Engineer: A tyrosine stands out among the leucines and methionine of one helix in our target, competence protein ComFB from Spirochaetota. The binder facing it is an antibody Fv.

The target sequence is: MDVEKNYDLSFLVSDTERMVLEELGRRLDDEIADGLCDCQDCVLDIAALALNRLKPRYHASLMGTLYAHAAEEGEYAESVRQAVAVAISKVKNNPAHS

The starting design is: VH: QITLKESGPTLVKPTQTLTLTCSFSGFDPSAPDSLVGWIRQPPGKALEWLALIILPEGLSHTTSLKTRLTISKDTSKNQVVLTMTNMDPVDTATYYCARISANEETHSLTPSIWGQGTTVTVSS VL: ELVLTQPPSVSAAPGQKVTISCSGSSSKVEKNAISWYQQLPGTAPKLLIYDNNKRPSGIPDRFSGSKSGTSATLGITGLQTGDEADYYCGTLDLWTVDIVFGGGTELTVL

This is the structural model for those sequences.
């Protein structure tokens, strides 16, 4: 069965991916000014490293997704900030571009 | 019958903080899908979504204006409060609160019942 | 960024039919439910259509909604001078969980 043709996967939402990309967006300009490479490979490597350090949080319900957005403060949000910070440091020290 | 009414100042000066109150009735604020939202409309311009609050928990979700907006419920379960800091003439608009209806089958949030609006002018 | 595009204005004579389009900027809109709002001059918006094609209680059946792909349409038949208003489409952006409104369409009844 072709899952993508038979089911609407737009309702399957990753909070982790959204939060990582938002945190990276908040930090990129300052980090680039401080020596971080801004190429596609480096930015994607940062995102991937941060995502792989976090417990996934997926939602398929509307209210679940809404609660996740509304409760972005707290312990999980701090974990996201720390994962992005660690990923930036790693890519600064070992850039992904070849 | 669900009703909502906005109240607050009609004139604020640039840099001041705006506080608007939405007084509502006709639905249970303790229900898990009890949502109230805020929308604004500058004169002659389109509707702009601002924020919502999940009433039972008092948790809010705001747009990219997040650093300027705070949404809370008052000590009364039947009031929602919008606070917007550092007001600017571009924030001149009619501000609406609305009951937001959620539908899990269609994954929709719909401003189903609107207040009459309150016009806020930001001028020196 | 999700954008809903509407024509700035439409017009027709009393008794005629008009349609107002709402086009989404992304294929993601293909699955999203569309709502429609009427704003009479000097008044608050009122919900006309929700979930693409459903009418709340009190909305006459001469207002109809449909959706195909990334495009939605509001239909008004038997046009009346009291229908002269601004009309907005709206949807939920599932990524940001923000409601997005179209730019609005001014309906003139001539």
């Amino acid at each position: 069965m072709d899952v993508e043709k038979n089911y609407d996967l737009s309702f399957l939402v990753s909070d982790t991916e959204r939060m990582v990309l938002e945190e990276l967006g908040r930090r990129l300009d300052d980090e680039i000014a401080d020596g971080l490479c801004d190429c596609q490979d480096c930015v994607l490597d940062i995102a991937a490293l941060a995502l792989n350090r976090l417990k996934p949080r997926y939602h398929a319900s509307l209210m679940g997704t809404l609660y996740a957005h509304a409760a972005e403060e707290g312990e999980y949000a701090e974990s996201v900030r720390q994962a992005v910070a660690v990923a930036i440091s790693k890519v600064k020290n070992n850039p992904a571009h070849s | 019958q669900i009703t909502l009414k906005e109240s607050g100042p009609t004139l604020v000066k640039p840099t001041q903080t705006l506080t608007l109150t939405c007084s509502f009735s006709g639905f249970d604020p303790s229900a898990p899908d009890s949502l109230v939202g805020w929308i604004r409309q500058p004169p002659g311009k389109a509707l702009e979504w601002l924020a919502l609050i999940i009433l039972p928990e008092g948790l809010s979700h705001t747009t990219s204006l997040k650093t300027r907006l705070t949404i809370s419920k008052d000590t009364s379960k039947n009031q929602v409060v919008l606070t917007m800091t550092n007001m600017d003439p571009v924030d001149t608009a009619t501000y609406y609160c609305a009951r937001i209806s959620a539908n899990e089958e269609t994954h929709s949030l719909t401003p189903s019942i609107w207040g009459q609006g309150t016009t806020v002018t930001v001028s020196s | 960024e999700l954008v809903l595009t509407q024509p700035p204005s439409v017009s027709a004579a009393p008794g005629q039919k008009v349609t107002i389009s709402c086009s989404g900027s992304s294929s993601k809109v293909e699955k999203n439910a569309i709502s429609w709002y009427q704003q009479l001059p000097g008044t608050a918006p009122k919900l006309l259509i929700y979930d693409n094609n459903k009418r709340p209680s009190g909305i006459p059946d001469r207002f109809s909604g449909s959706k195909s792909g990334t495009s939605a349409t509001l239909g008004i038949t038997g046009l009346q001078t009291g229908d002269e208003a601004d009309y907005y489409c709206g949807t939920l952006d599932l990524w940001t969980v923000d409601i997005v409104f179209g730019g609005g369409t001014e309906l003139t009844v001539l």

Analyst: That is Y67, beside L62, M63 and L66, a patch covered mainly by the heavy chain. Every structure and binding effect here is computed, not observed. Numbering runs sequentially along each chain, and residues not marked heavy or light belong to the target.

Engineer: What comes of heavy D33E in CDR-H1 with heavy S108D in CDR-H3?

Analyst: The variant is level by the score, so the start remains the baseline. The longer glutamate rests against M63, which aspartate only grazes, while heavy position 108 stays at the fringe of L62.

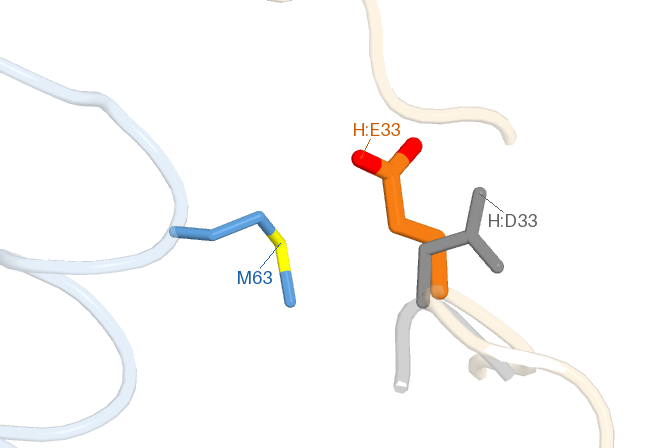
Heavy D33E beside M63, with the old side chain gray, the new one orange and the target blue. Each close-up shows one of several predicted models, with close polar atoms joined by dashes; the text goes by what most predictions agree on, which may be fewer bonds.

Engineer: And light W95F with light T96W, both in CDR-L3?

Analyst: They are predicted to strengthen binding greatly, giving a new baseline. Light F95 keeps the packing on E17 and R18 and adds L21, while light W96 lies across R18, L21 and E22. Both positions lose backbone hydrogen bonds to H69. Covering a leucine and the carbon stems of its charged neighbours probably outweighs that, though neither change can be credited alone.

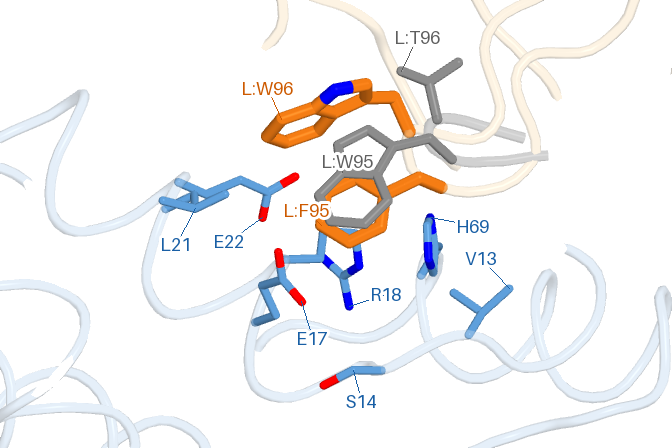
Light W95F and light T96W with V13, S14, E17, R18, L21, E22 and H69.

Engineer: How about heavy L109V in CDR-H3 with light W96F?

Analyst: That is far inferior by the score and is dropped. In the baseline, heavy L109 meets L62 and L66, and light W96 covers the L21 patch. Shrinking both may loosen two hydrophobic contacts, but there is no reliable bound model to check.

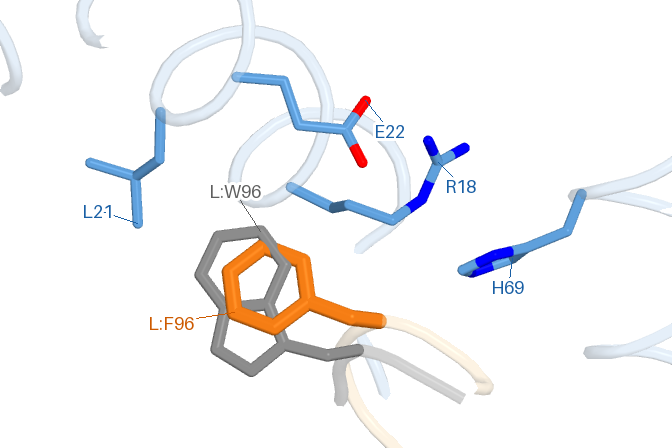
Light W96F with R18, L21, E22 and H69.

Engineer: What do heavy E57R and heavy S60I do in CDR-H2?

Analyst: The pair is superior by the score and carries forward. Serine only skims A70, whereas isoleucine sits against L66, H69 and A70. The arginine loses glutamate's hydrogen bond to Y67 but still lies against it and reaches A71. Added nonpolar contact plausibly helps, even as heavy L59 loses its packing.

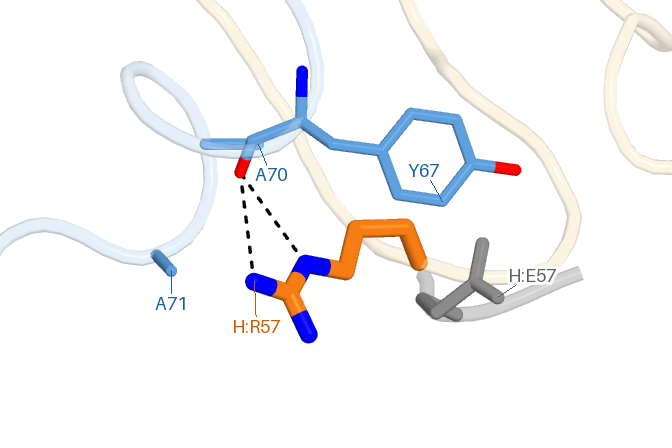
Heavy E57R with Y67, A70 and A71.

Engineer: What about heavy S108Q with light L92N, the latter in CDR-L3?

Analyst: This is predicted to weaken binding, so the baseline stands. Heavy position 108 remains marginal, light position 92 loses its faint touch on L62, and heavy H107 loses a hydrogen bond to the L62 backbone. The light-chain leucine may help support the loops there.

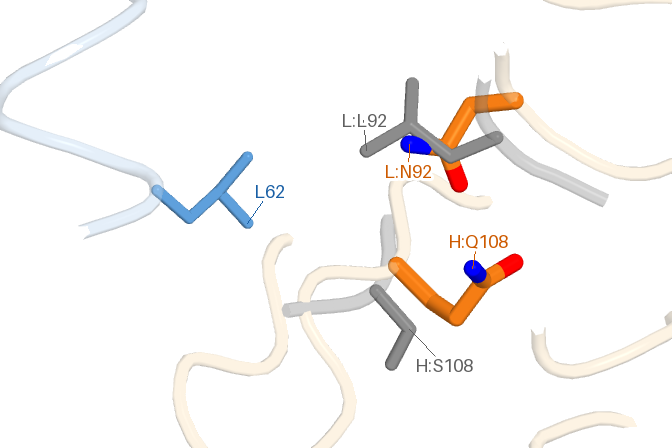
Heavy S108Q and light L92N with L62.

Engineer: Suppose heavy L59Y in CDR-H2 comes with light W96V?

Analyst: The variant is far inferior by the score, and neither change stays. Tyrosine, like leucine, only brushes A70. Valine gives up tryptophan's spread over R18, L21 and E22 and merely grazes H69, which looks like the main cost.

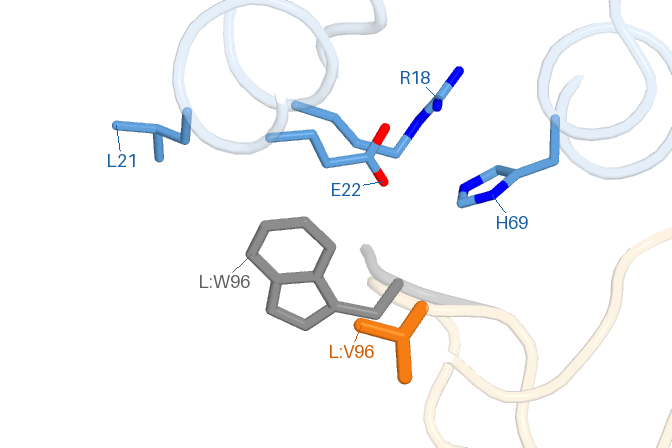
Light W96V with R18, L21, E22 and H69.

Engineer: And heavy P56N in CDR-H2 with light W96T?

Analyst: They are predicted to weaken binding sharply and are discarded. No trustworthy bound arrangement emerges. Threonine is presumably too small to replace tryptophan over L21, and losing the proline near Y67 could also loosen its loop.

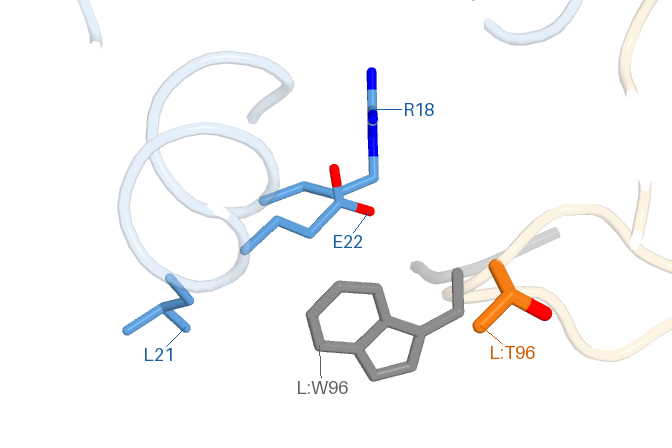
Light W96T with R18, L21 and E22.

Engineer: How does heavy L59M fare with heavy E105K and heavy P111F, those two in CDR-H3?

Analyst: Superior by the score, this becomes the baseline. Before and after, heavy positions 59 and 105 only skim A70 and F11 respectively, and heavy position 111 has no lasting target contact. Elsewhere, heavy L35 gains M63 and heavy L52 loses L66. The contacts do not explain the gain.

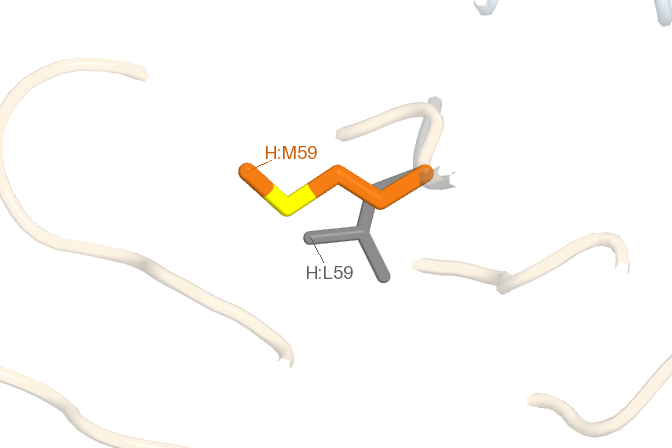
Heavy L59M, with no target residue near enough to draw.

Engineer: What follows from heavy I54N in CDR-H2 and light V97Y in CDR-L3?

Analyst: They are predicted to weaken binding and are not kept. Tyrosine extends valine's H69 contact to L62, T65 and L66, and hydrogen-bonds to the L62 backbone. But the asparagine meets M63 in place of isoleucine's L66 and Y67, and heavy L109 and light L94 lose packing. The new contacts may come at the expense of better-fitting hydrophobic ones.

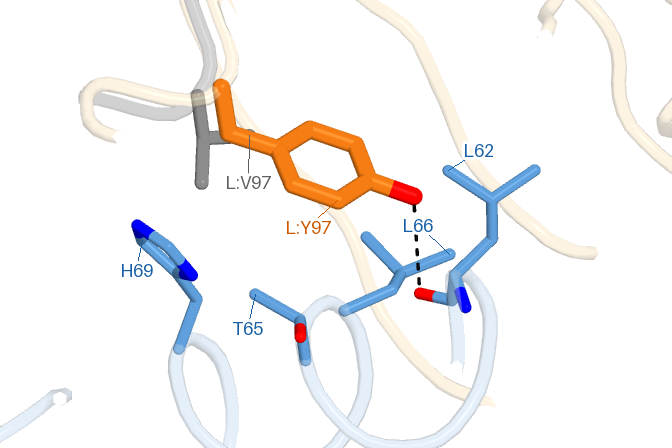
Light V97Y with L62, T65, L66 and H69.

Engineer: And heavy T106V in CDR-H3 with light L94I in CDR-L3?

Analyst: By the score it is inferior, leaving the baseline in place. Heavy position 106 hardly reaches F11 either way. Light I94 keeps V13 and T65 but loses F11, suggesting that branching nearer the backbone fits this spot less well.

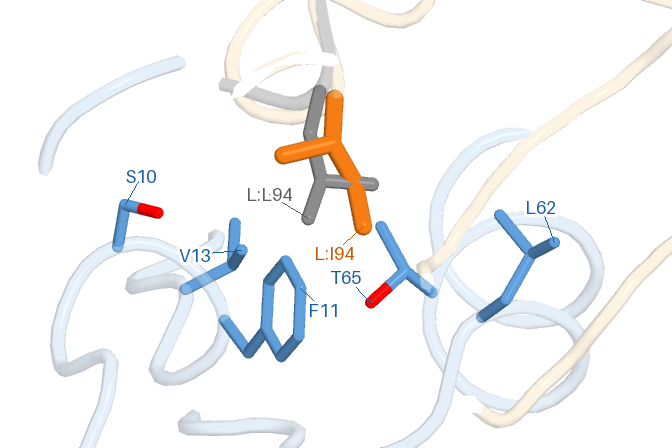
Light L94I with S10, F11, V13, L62 and T65.

Engineer: What about heavy I60L with light L92N?

Analyst: That pair is predicted to weaken binding greatly and is set aside. Isoleucine's hold on L66, H69 and A70 dwindles to leucine's glancing touch on A70, so shape seems to matter beyond hydrophobicity. Light N92 again leaves L62, and light L94 loses V13 and T65, so the cost may be shared.

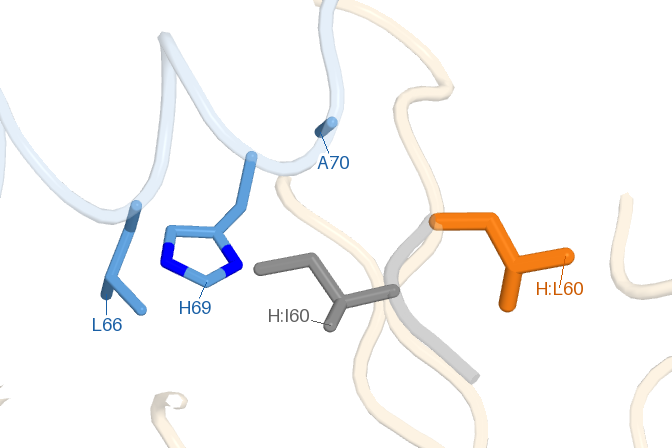
Heavy I60L with L66, H69 and A70.

Engineer: How does heavy R57G do alongside light N32R in CDR-L1?

Analyst: The variant is predicted to strengthen binding, and both changes join the baseline. Glycine surrenders most of the contact with Y67, while light R32 just reaches S10 and F11, unlike the asparagine. Heavy L35 regains L66, and light W96 gains a backbone hydrogen bond to H69. Glycine may let its loop settle differently, but the direct contacts explain little.

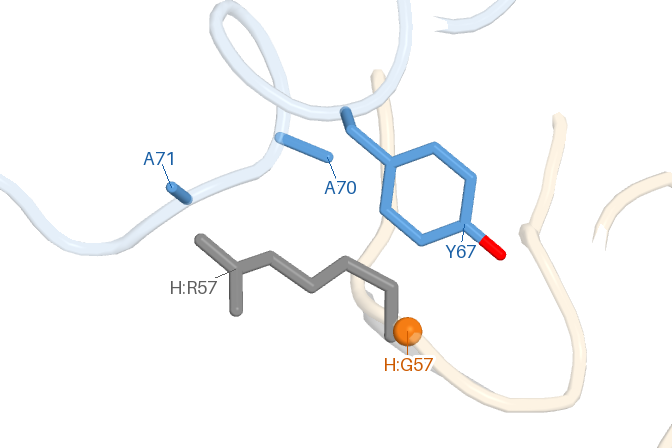
Heavy R57G with Y67, A70 and A71.

Engineer: Suppose heavy L35V in CDR-H1 comes with light F95N?

Analyst: It is far inferior by the score, so both are dropped. The shorter valine loses L66 and scarcely reaches M63. Asparagine trades the ring's packing on E17, R18 and L21 for a backbone hydrogen bond to R18, and light W96 also loses L21. Both hydrophobic patches appear less well covered.

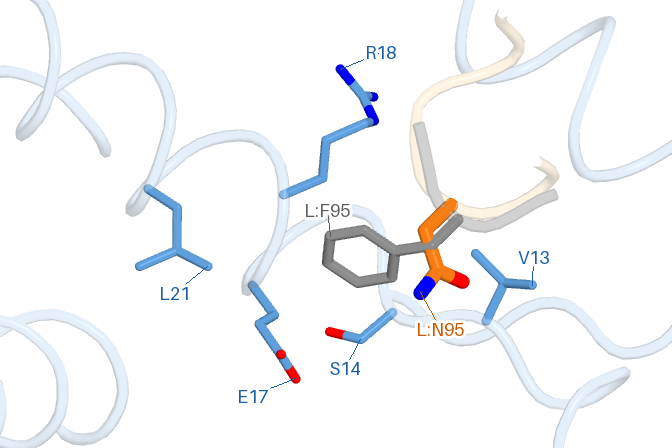
Light F95N with V13, S14, E17, R18 and L21.

Engineer: What of light L92I with light L94D?

Analyst: These are predicted to weaken binding severely, and the baseline holds. Light position 92 still just brushes L62, but aspartate loses leucine's packing on F11 and V13. A charge on that nonpolar surface is probably costly, despite new hydrogen bonds from light R32 to S10.

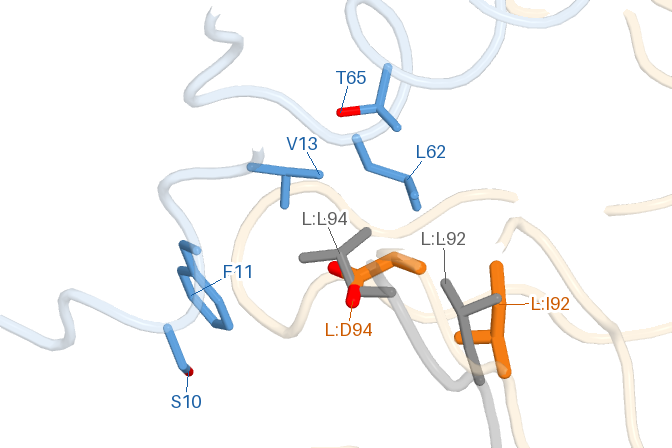
Light L94D and light L92I with S10, F11, V13, L62 and T65.

Engineer: And heavy P32S with heavy D33E in CDR-H1?

Analyst: Predicted binding is essentially unchanged, and neither is adopted. The backbone hydrogen bond to Y67 survives with serine, and either acid lies against M63, which may explain the tolerance.

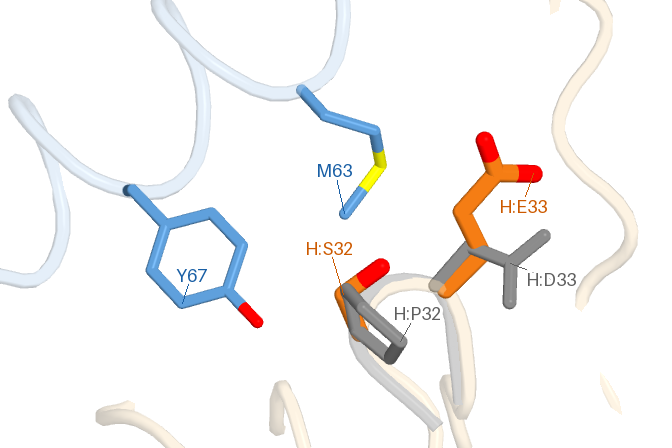
Heavy P32S and heavy D33E with M63 and Y67.

Engineer: How about heavy I60V, plus heavy E104L and heavy H107F in CDR-H3?

Analyst: The combination is inferior by the score and is not kept. Valine retains H69 and A70 but loses L66. Leucine and phenylalanine still pack around L62, yet cannot make the hydrogen bonds that glutamate and histidine offer the backbone of A60, L62 and M63. That stretch probably prefers polar partners.

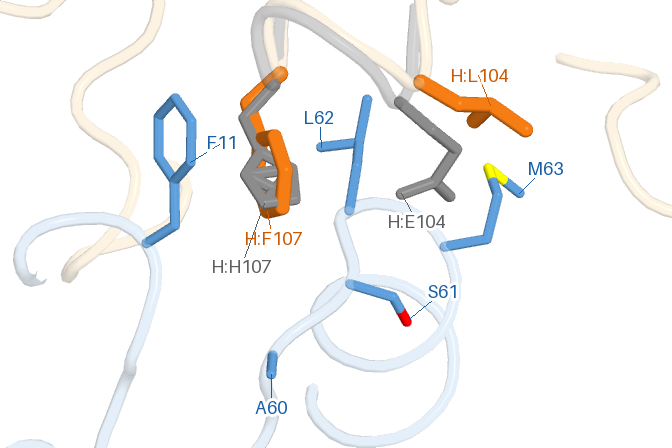
Heavy H107F and heavy E104L with F11, A60, S61, L62 and M63.

Engineer: Which design is best overall?

Analyst: The one carrying heavy E57G, heavy L59M, heavy S60I, heavy E105K, heavy P111F, light N32R, light W95F and light T96W. It is far superior to the start by the score, with a confidently predicted interface.

Its sequence is: VH: QITLKESGPTLVKPTQTLTLTCSFSGFDPSAPDSLVGWIRQPPGKALEWLALIILPGGMIHTTSLKTRLTISKDTSKNQVVLTMTNMDPVDTATYYCARISANEKTHSLTFSIWGQGTTVTVSS VL: ELVLTQPPSVSAAPGQKVTISCSGSSSKVEKRAISWYQQLPGTAPKLLIYDNNKRPSGIPDRFSGSKSGTSATLGITGLQTGDEADYYCGTLDLFWVDIVFGGGTELTVL

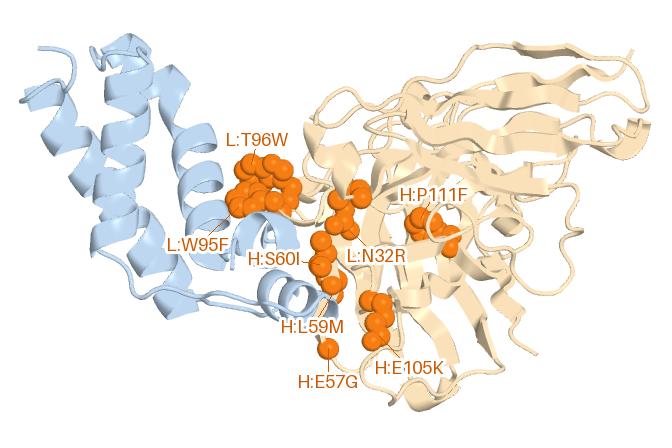
The whole final complex, with the target pale blue, the binder pale orange and side chains that differ from the start as orange spheres.

Engineer: So what does this target want from a binder?

Analyst: The changes come in groups, so single-position preferences are inferences. The predictions favor aromatic cover around L21 from light F95 and light W96, and leucine at light position 94 against F11 and V13. Along the helix from L62 to A70, they favor fitted aliphatic side chains: heavy L35, heavy I54, heavy I60 and heavy L109. The backbone at that helix's start suits hydrogen bonds from heavy E104 and heavy H107.

Heavy positions 32 and 33 tolerate the changes tried. The predictions argue against shrinking the hydrophobic anchors, making them polar, or replacing light L92, and against treating leucine and isoleucine as interchangeable.